The target was NADH dehydrogenase [ubiquinone] 1 beta subcomplex subunit 7, an accessory subunit of mitochondrial complex I. The site combined an exposed loop, the acidic helix that follows it and a neighbouring helical surface, and the binder was an antibody Fv. All structures and binding effects here were computed rather than measured.

Target sequence: MAHHGEKPEQSLEDMEAELSQPREMLISEEEMDAERLPIGYRDYCAHLLVPLNRCRQECFYLPWKCTHERHVYEGCQYEEYKRRKKWMLIEKEKLKRAQEKQA

Starting design: VH: EVQLVESGGGLVQPGGSLRLSCAASGYTIRDYAINWVRQAPGKGLEWVGRIVPKYEYIQYSGKFKGRFTISADTSKNTAYLQMNSLRAEDTAVYYCARGPMYRPRLIDVWGQGTLVTVSS VL: DIQMTQSPSSLSASVGDRVTITCRSSQSLLSKKGENYLEWYQQKPGKAPKLLIYKASNLQSGVPSRFSGSGSGTDFTLTISSLQPEDFATYYCFQTLITPWTFGQGTKVEIK

Folding the sequences together gives this model.
């Protein structure tokens, strides 16, 4: 059921401006070094990986433990996936507009 | 006019629990970190931990792990410090203090503190 | 954990004196970006601390220019160029490079 009063869609320009805003990581390089995070995990969700790793170590890596920490980390990763998806849609739309202008 | 006001301090017996509140005014706690810092009578300052409410990011000093829990309620513009299994050495003035989420992670606004006394 | 050691623990001085307080960390506080995450705080009896200096040498807004900070890596100095009556207080260094964040033990500045 559609929600009345919701803005149905951002313009391409508004979406790109939002996504282009500078971002800083909440966890610093020194903090990631101290936690010994592998370089492949040093992304915008790294601050949530630290408490997850500590919980797993304290709970002896039991698979039914640390559900909250895992959910929060996976939620962050899903938001990053959605962000990459929006960039892909922007690039597709720019290509489409460039082709239409040549016509 | 940015202000932080701690409350909830008092006398408690060893092994007891206490929840401190940090009510913020003049700004929105979602946009900053809130630190808890304590000071035993006649002693120096000690960092307890920090919350960034916007991202639910919490850091603790390991000295208090398992006994103290930091939380925040952005709808009430208030942060909390839950203290359990209190000991005599936890007797201190507890400050809440605001700082940026990102570096430099300084502490620019302090509350006036609330005294917690743990004594039989 | 990074340990912070201040020197001296206390000192007596007169109005107008130059006062120097040192802080030594057990590990370098210099980040890979070339910034030292070391702060100085002032605390008067019965009051909350007040930020004076951040990133070792940057003066916080509203702090008198007689306060200055210097140093890098493991050795840092707070200098009060001409001590004023309102400067009699306890001073703390504080590191925010890595958790747990840690204060020095404090330096009490008393009137002579």
């Amino acid at each position: 059921m559609a929600h009345h009063g919701e803005k149905p869609e951002q313009s391409l320009e508004d979406m790109e401006a939002e996504l282009s805003q500078p971002r800083e990581m909440l966890i610093s390089e020194e903090e990631m070094d101290a936690e010994r995070l592998p370089i492949g995990y040093r992304d915008y969700c790294a601050h949530l990986l630290v408490p997850l790793n500590r919980c797993r170590q304290e709970c002896f890596y039991l698979p039914w433990k640390c559900t909250h920490e895992r959910h929060v980390y996976e939620g962050c990763q899903y938001e990053e996936y959605k962000r990459r998806k929006k960039w892909m849609l922007i690039e597709k739309e720019k290509l489409k507009r460039a082709q239409e202008k040549q016509a | 006019e940015v202000q932080l006001v701690e409350s909830g301090g008092g006398l408690v017996q060893p092994g007891g629990s206490l929840r401190l509140s940090c009510a913020a005014s003049g700004y929105t706690i979602r946009d900053y970190a809130i630190n808890w810092v304590r000071q035993a009578p006649g002693k120096g300052l000690e960092w307890v931990g920090r919350i960034v409410p916007k991202y639910e990011y919490i850091q603790y000093s390991g000295k208090f792990k398992g006994r103290f829990t930091i939380s925040a309620d952005t709808s009430k513009n208030t942060a909390y410090l839950q203290m359990n299994s209190l000991r005599a050495e936890d007797t201190a003035v507890y400050y809440c203090a605001r700082g940026p989420m990102y570096r430099p992670r300084l502490i620019d606004v302090w509350g006036q503190g609330t005294l917690v006394t743990v004594s039989s | 954990d990074i340990q912070m050691t201040q020197s001296p623990s206390s000192l007596s001085a007169s109005v107008g004196d130059r006062v120097t307080i040192t802080c030594r960390s057990s590990q370098s506080l210099l980040s890979k970006k070339g910034e030292n995450y070391l702060e100085w705080y002032q605390q008067k009896p019965g009051k909350a601390p007040k930020l004076l200096i951040y990133k070792a040498s940057n003066l916080q807004s509203g702090v008198p220019s007689r306060f200055s900070g210097s140093g890098s890596g493991t050795d840092f100095t707070l200098t009060i160029s001409s001590l004023q009556p309102e400067d009699f207080a306890t001073y703390y260094c504080f590191q925010t490079l890595i958790t747990p964040w840690t204060f020095g033990q404090g330096t009490k500045v008393e009137i002579k």

Binder residues carry H: or L: for the heavy or light chain and are numbered sequentially along each, while unprefixed residues belong to the target.

Round 1 changed Y to W at position H:57 and Q to K at position H:59. The tyrosine had rested on L26 and H47, and the glutamine had grazed E31. The pair was predicted to weaken binding. The tryptophan added I27 and the lysine paired with E35, but the salt bridge from H:K65 to E58 and the contact of L:I98 with E31 disappeared. These mixed changes did not clearly explain the result.

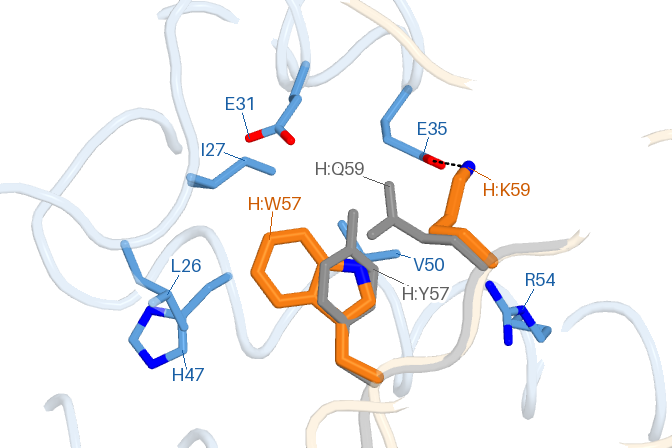
Y to W at H:57 and Q to K at H:59 near L26, I27, E35 and H47, with old side chains gray, new ones orange and target residues blue. Only one of the repeated predictions is pictured each time, with dashes for its possible hydrogen bonds; some don't hold up in repeat predictions, and the text doesn't count them.

Round 2 tried Y to M at position H:102, L to V at position L:97 and I to H at position L:98. The tyrosine had covered E24, M25 and L26; both light-chain residues had touched E30, and L:I98 also E31. This was predicted to be severely damaging. No reliable pose emerged, perhaps because packing on the loop and helix was disturbed at once.

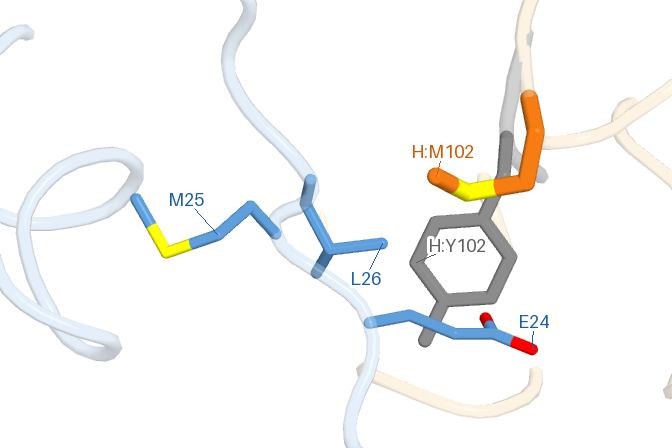
Y to M at H:102 beside E24, M25 and L26.

Round 3 combined R to I at position H:103, S to W at position L:31 and T to P at position L:99. The arginine had hydrogen-bonded to S28 and paired with E30, while the serine brushed E30 and the threonine E31. Binding was predicted to weaken sharply, and the binder could not be placed with confidence. Tryptophan's bulk or proline's rigidity may have distorted the light-chain loops.

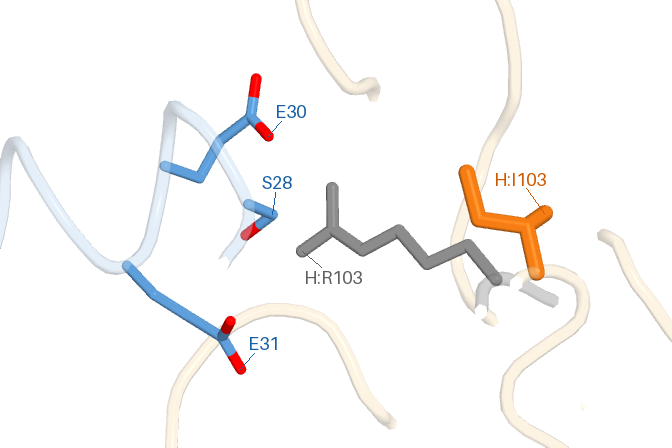
R to I at H:103 near S28, E30 and E31.

In round 4, the edits were R to K at position H:105 and I to T at position L:98. The arginine had bonded to the L26 backbone and formed a salt bridge with E31, and the isoleucine had lain against E30 and E31. They were predicted to be highly damaging, leaving no dependable pose. Lysine keeps the charge but lacks arginine's branched array of hydrogen-bond donors, so it may have been unable to serve both partners. The smaller threonine could also have contributed.

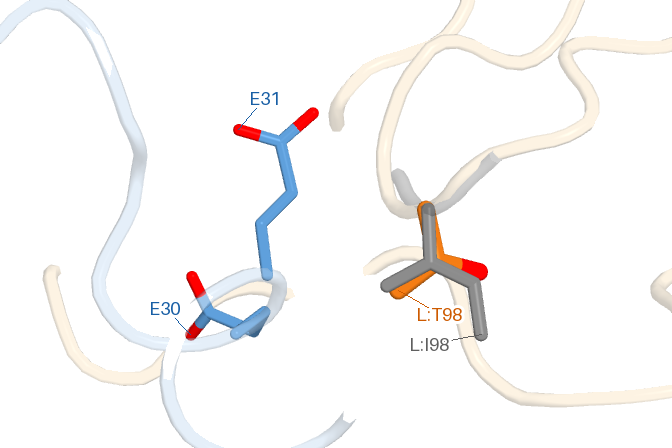
I to T at L:98 beside E30 and E31.

Round 5 changed Y to N at position H:102, R to Y at position H:103 and S to V at position L:31. The first had covered E24 through L26, the second had held S28 and E30, and the third had skimmed E30. The set was predicted to weaken binding. In a shifted pose, both new heavy-chain residues met P22 and E24, and the valine met E30. L:K32 lost D33 and L:I98 lost E31, suggesting a poorer grip on the acidic helix.

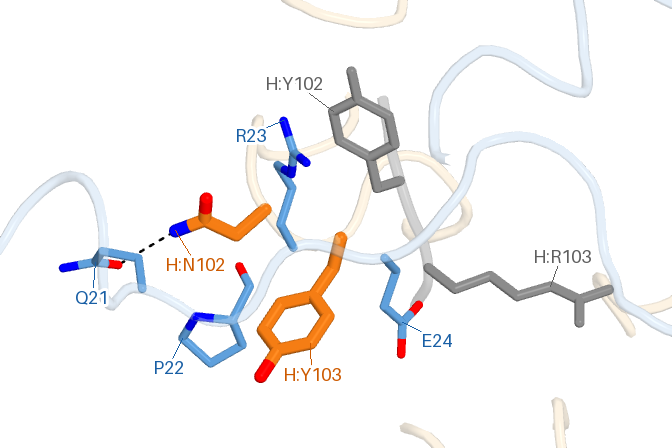
Y to N at H:102 and R to Y at H:103 near P22 and E24.

Round 6 brought Y to R at position H:57, R to G at position H:103 and L to I at position L:97, replacing contacts with L26, H47, S28 and E30. It was predicted to weaken binding greatly. With no trustworthy pose, one guess is that arginine suited the nonpolar surface around L26 poorly.

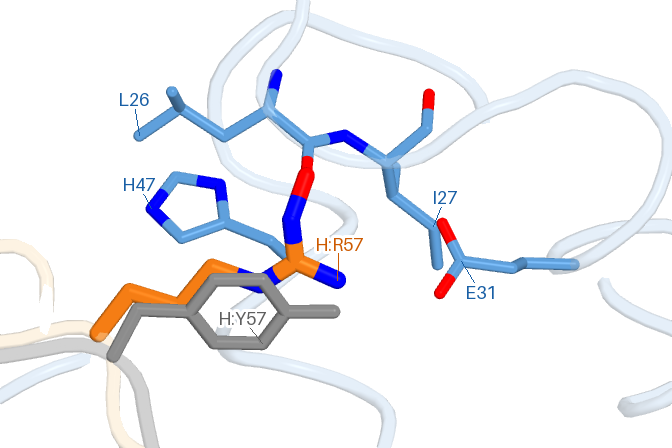
Y to R at H:57 near L26, I27 and H47.

Round 7 paired K to W at position L:32 with I to K at position L:98. The lysine had formed salt bridges with E29 and D33, and the isoleucine had leaned on E30 and E31. The combination was predicted to be very damaging and gave no convincing complex. Tryptophan cannot form those salt bridges, and a lysine elsewhere apparently did not compensate.

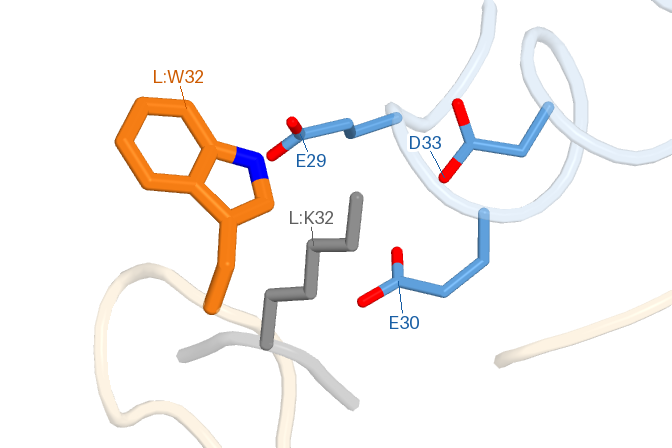
K to W at L:32 beside E29, E30 and D33.

Round 8 introduced Y to T at position H:55, Y to L at position H:102 and S to R at position L:31. Both tyrosines had touched L26, and the serine had sat at the edge of E30. Binding was predicted to weaken drastically. The pose was unresolved, but removing two rings around L26 was a plausible cause.

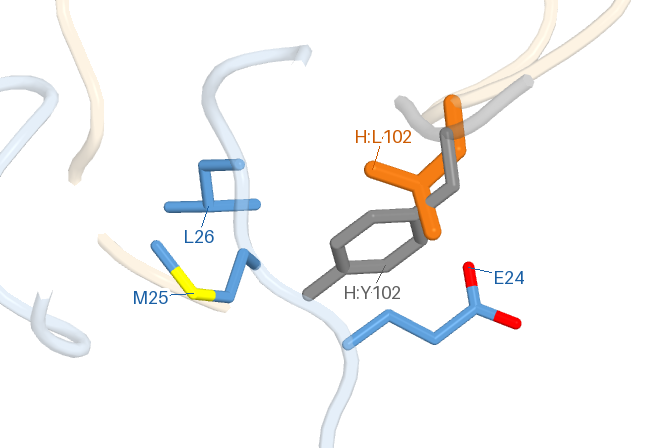
Y to L at H:102 with E24, M25 and L26.

Round 9 made Y to H at position H:57, Y to R at position H:102 and L to P at position L:97. The tyrosines had shared L26, and the leucine had rested on E30. These edits were predicted to be strongly damaging, with no credible placement. Poorer packing on L26 or a proline-distorted loop might have been responsible.

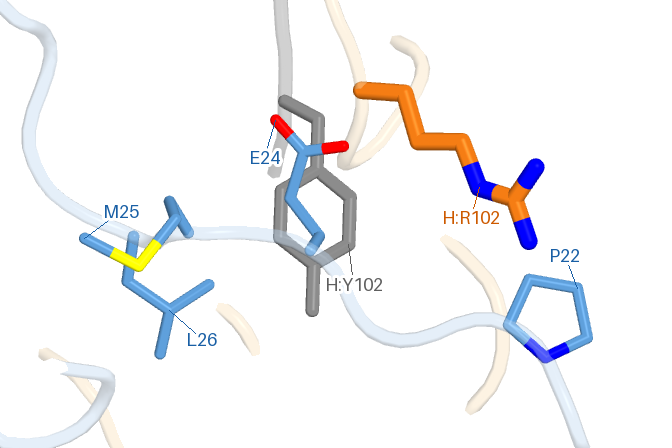
Y to R at H:102 near P22, E24, M25 and L26.

Round 10 changed L to K at position H:106 and I to L at position H:107, neither of which had consistently touched the target. The pair was predicted to be tolerated and was not kept. Neither new residue engaged the target, which probably explains the small effect, although H:K65 lost its bridge to E58.

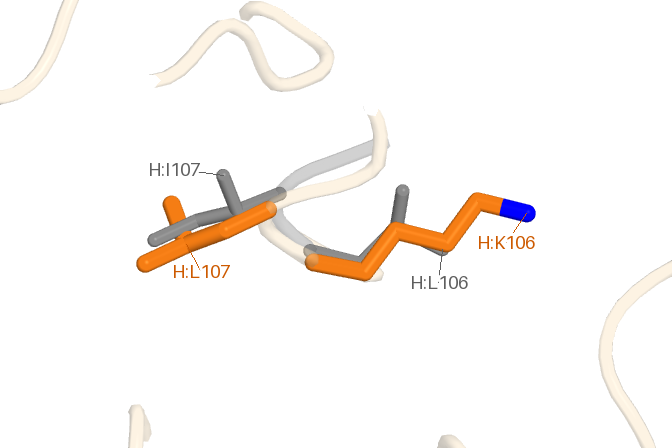
L to K at H:106 and I to L at H:107, with no target residue close enough to draw.

Round 11 tested Y to N at position H:102, R to T at position H:105 and L to T at position L:97. Between them, the old residues had contacted E24 through L26, E30 and E31. The trio was predicted to weaken binding severely. No firm pose was found; threonine was probably too short, as well as uncharged, to replace the arginine's link between L26 and E31.

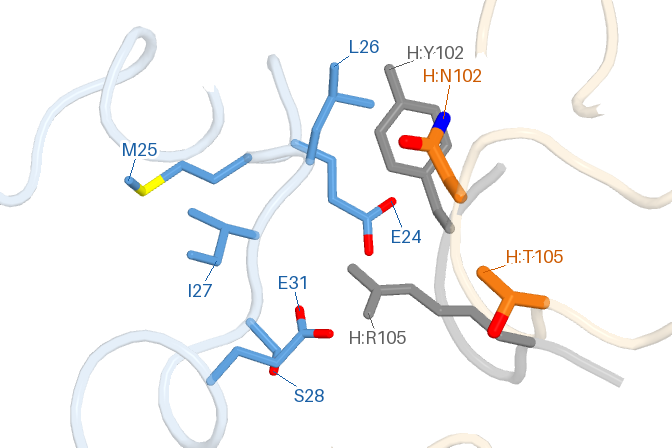
Y to N at H:102 and R to T at H:105 near E24, L26 and E31.

Round 12 changed R to H at position H:103, the partner of S28 and E30, and S to T at position L:31, which had just reached E30. This was predicted to be tolerated, so the starting design remained the running best. The histidine made no lasting contact, while the threonine settled against E30. Either the arginine was dispensable or the threonine offset its loss.

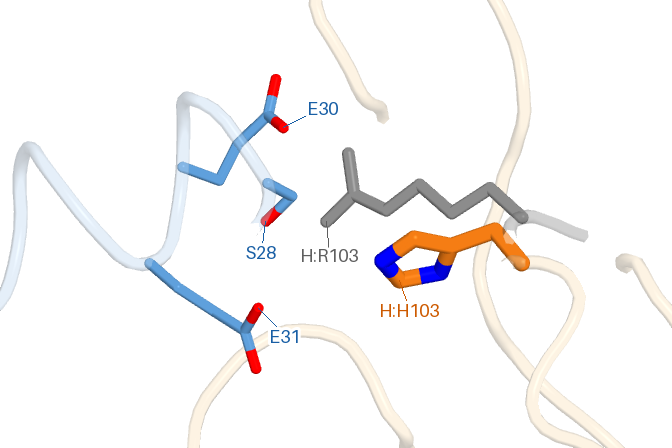
R to H at H:103 with S28, E30 and E31.

Round 13 joined Y to W at position H:57 with Y to H at position H:102. The former had touched L26 and H47, the latter E24 through L26. The pair was predicted to be advantageous and became the running best. The tryptophan spread over L26, I27, H47, L48 and P51 and hydrogen-bonded to the H47 backbone. H:H102 made a backbone-to-backbone bond with E24 and H:R50 gained a bond to the L26 backbone, though H:R103 lost S28. The larger indole likely filled this patch better, but it had also appeared in round 1, so its companion edit seemed to matter.

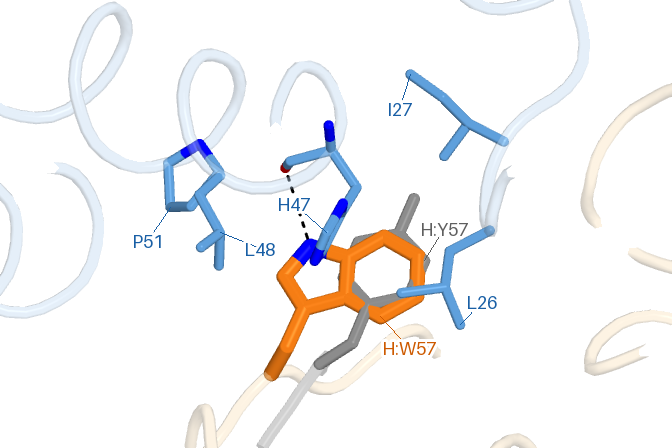
Y to W at H:57 among L26, I27, H47, L48 and P51.

From that design, round 14 changed R to N at position H:50, R to G at position H:105 and I to R at position L:98. Both arginines had bonded to the L26 backbone, H:R105 had also paired with E31, and the isoleucine had touched E30. The result was predicted to be heavily damaging. No pose could be trusted, plausibly because the target loop had lost two anchors.

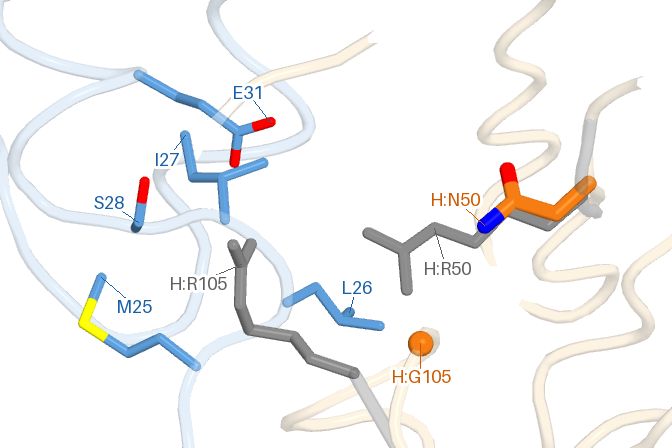
R to G at H:105 and R to N at H:50 near L26, S28 and E31.

Round 15 tried Y to K at position H:55 and R to N at position H:105. The tyrosine had by then reached L26, H47, L48, V72 and C76, and the arginine still linked L26 with E31. Binding was predicted to weaken greatly, without a dependable structure. Every variant replacing H:R105 had fared this way, which suggested an anchoring role, although it was never edited alone.

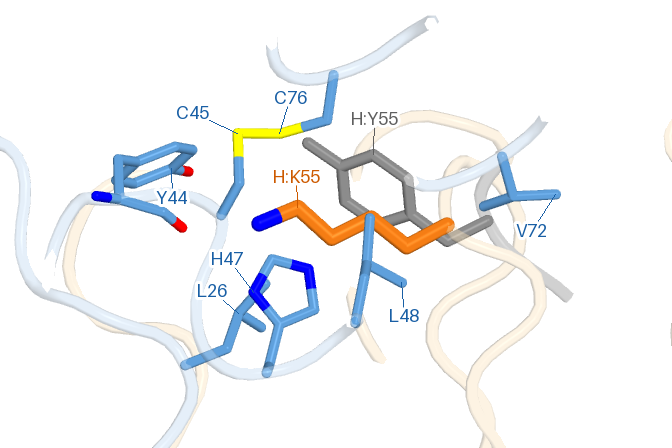
Y to K at H:55 near L26, H47, L48, V72 and C76.

Round 16 combined Y to H at position H:55, I to L at position H:107 and T to N at position L:99. The tyrosine had occupied that same patch, the isoleucine had lacked a steady partner, and the threonine had hydrogen-bonded to E31. The set was predicted to strengthen binding, and all three edits entered the running best. The pose shifted, leaving H:H55 on L26, L:N99 grazing R54 and H:L107 unengaged. H:H102 traded its backbone bond for packing against E24 and L26, H:K65 touched E58, and H:R50 lost its bond to L26. These contacts did not readily explain the gain.

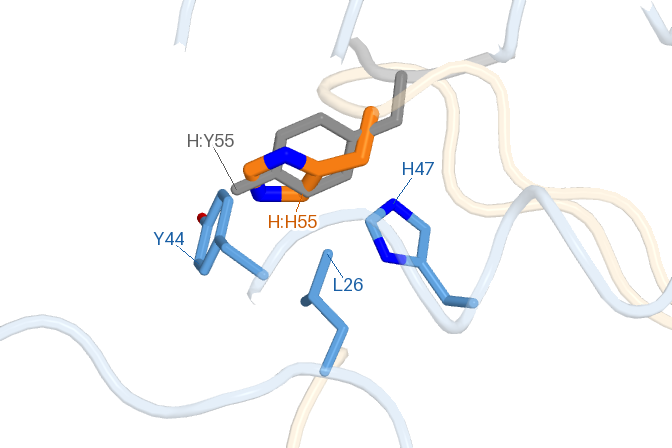
Y to H at H:55 beside L26, Y44 and H47.

Round 17 changed W to Y at position H:57 and H to Y at position H:102, restoring the starting residues. The tryptophan had covered L26, I27, H47 and L48, and the histidine E24 and L26. The reversal was predicted to be damaging and was dropped. H:Y102 regained M25, but H:Y57 lacked I27, L48 and the H47 backbone bond, and L:K33 lost a salt bridge with E24. This supported the tryptophan and histidine as a pair without separating their contributions.

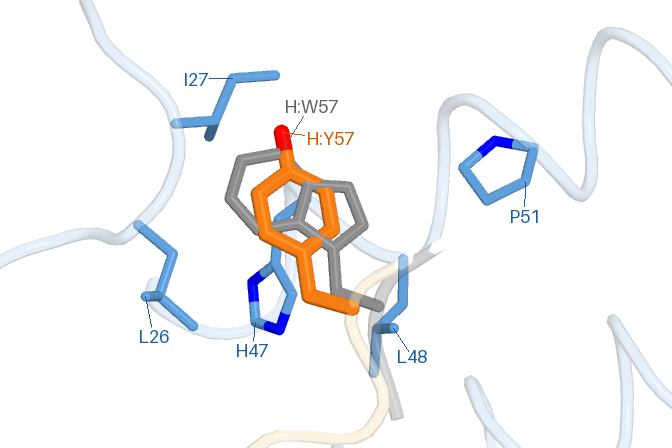
W to Y at H:57 near L26, I27, H47 and L48.

The overall best came from round 16, carrying H:H55, H:W57, H:H102, H:L107 and L:N99. It was predicted to bind far better than the start, with moderate confidence in the modelled interface.

Final design: VH: EVQLVESGGGLVQPGGSLRLSCAASGYTIRDYAINWVRQAPGKGLEWVGRIVPKHEWIQYSGKFKGRFTISADTSKNTAYLQMNSLRAEDTAVYYCARGPMHRPRLLDVWGQGTLVTVSS VL: DIQMTQSPSSLSASVGDRVTITCRSSQSLLSKKGENYLEWYQQKPGKAPKLLIYKASNLQSGVPSRFSGSGSGTDFTLTISSLQPEDFATYYCFQTLINPWTFGQGTKVEIK

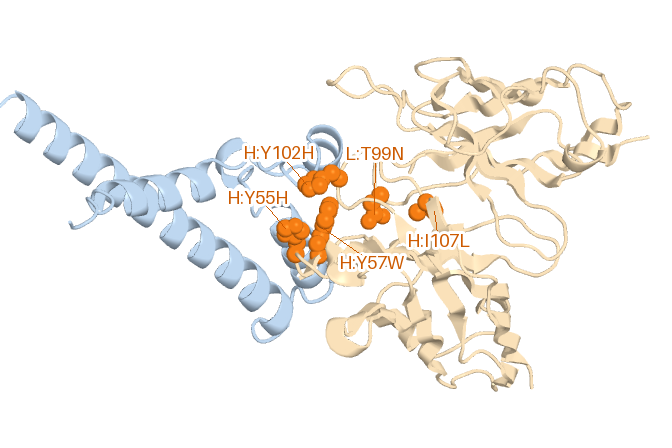
The whole final complex, with the target pale blue, the binder pale orange and side chains that differ from the start as orange spheres.

For this target, the predictions favored rings around L26: tryptophan at H:57 reaching I27, H47 and L48, together with compact histidines at H:55 and H:102. Along the acidic helix they favored well-placed positive charges, with H:R105 linking the L26 backbone to E31 and L:K32 pairing with E29 and D33, while aliphatic L:L97 and L:I98 lay against E30. H:103, H:106 and H:107 looked more forgiving. Since edits always came in groups, the cautions are inferences: the predictions disfavored replacing H:R105 (even with lysine) or L:K32, putting non-aromatic residues in place of the rings around L26, and introducing proline or polar substitutes for the aliphatic residues in the light-chain loop facing E30.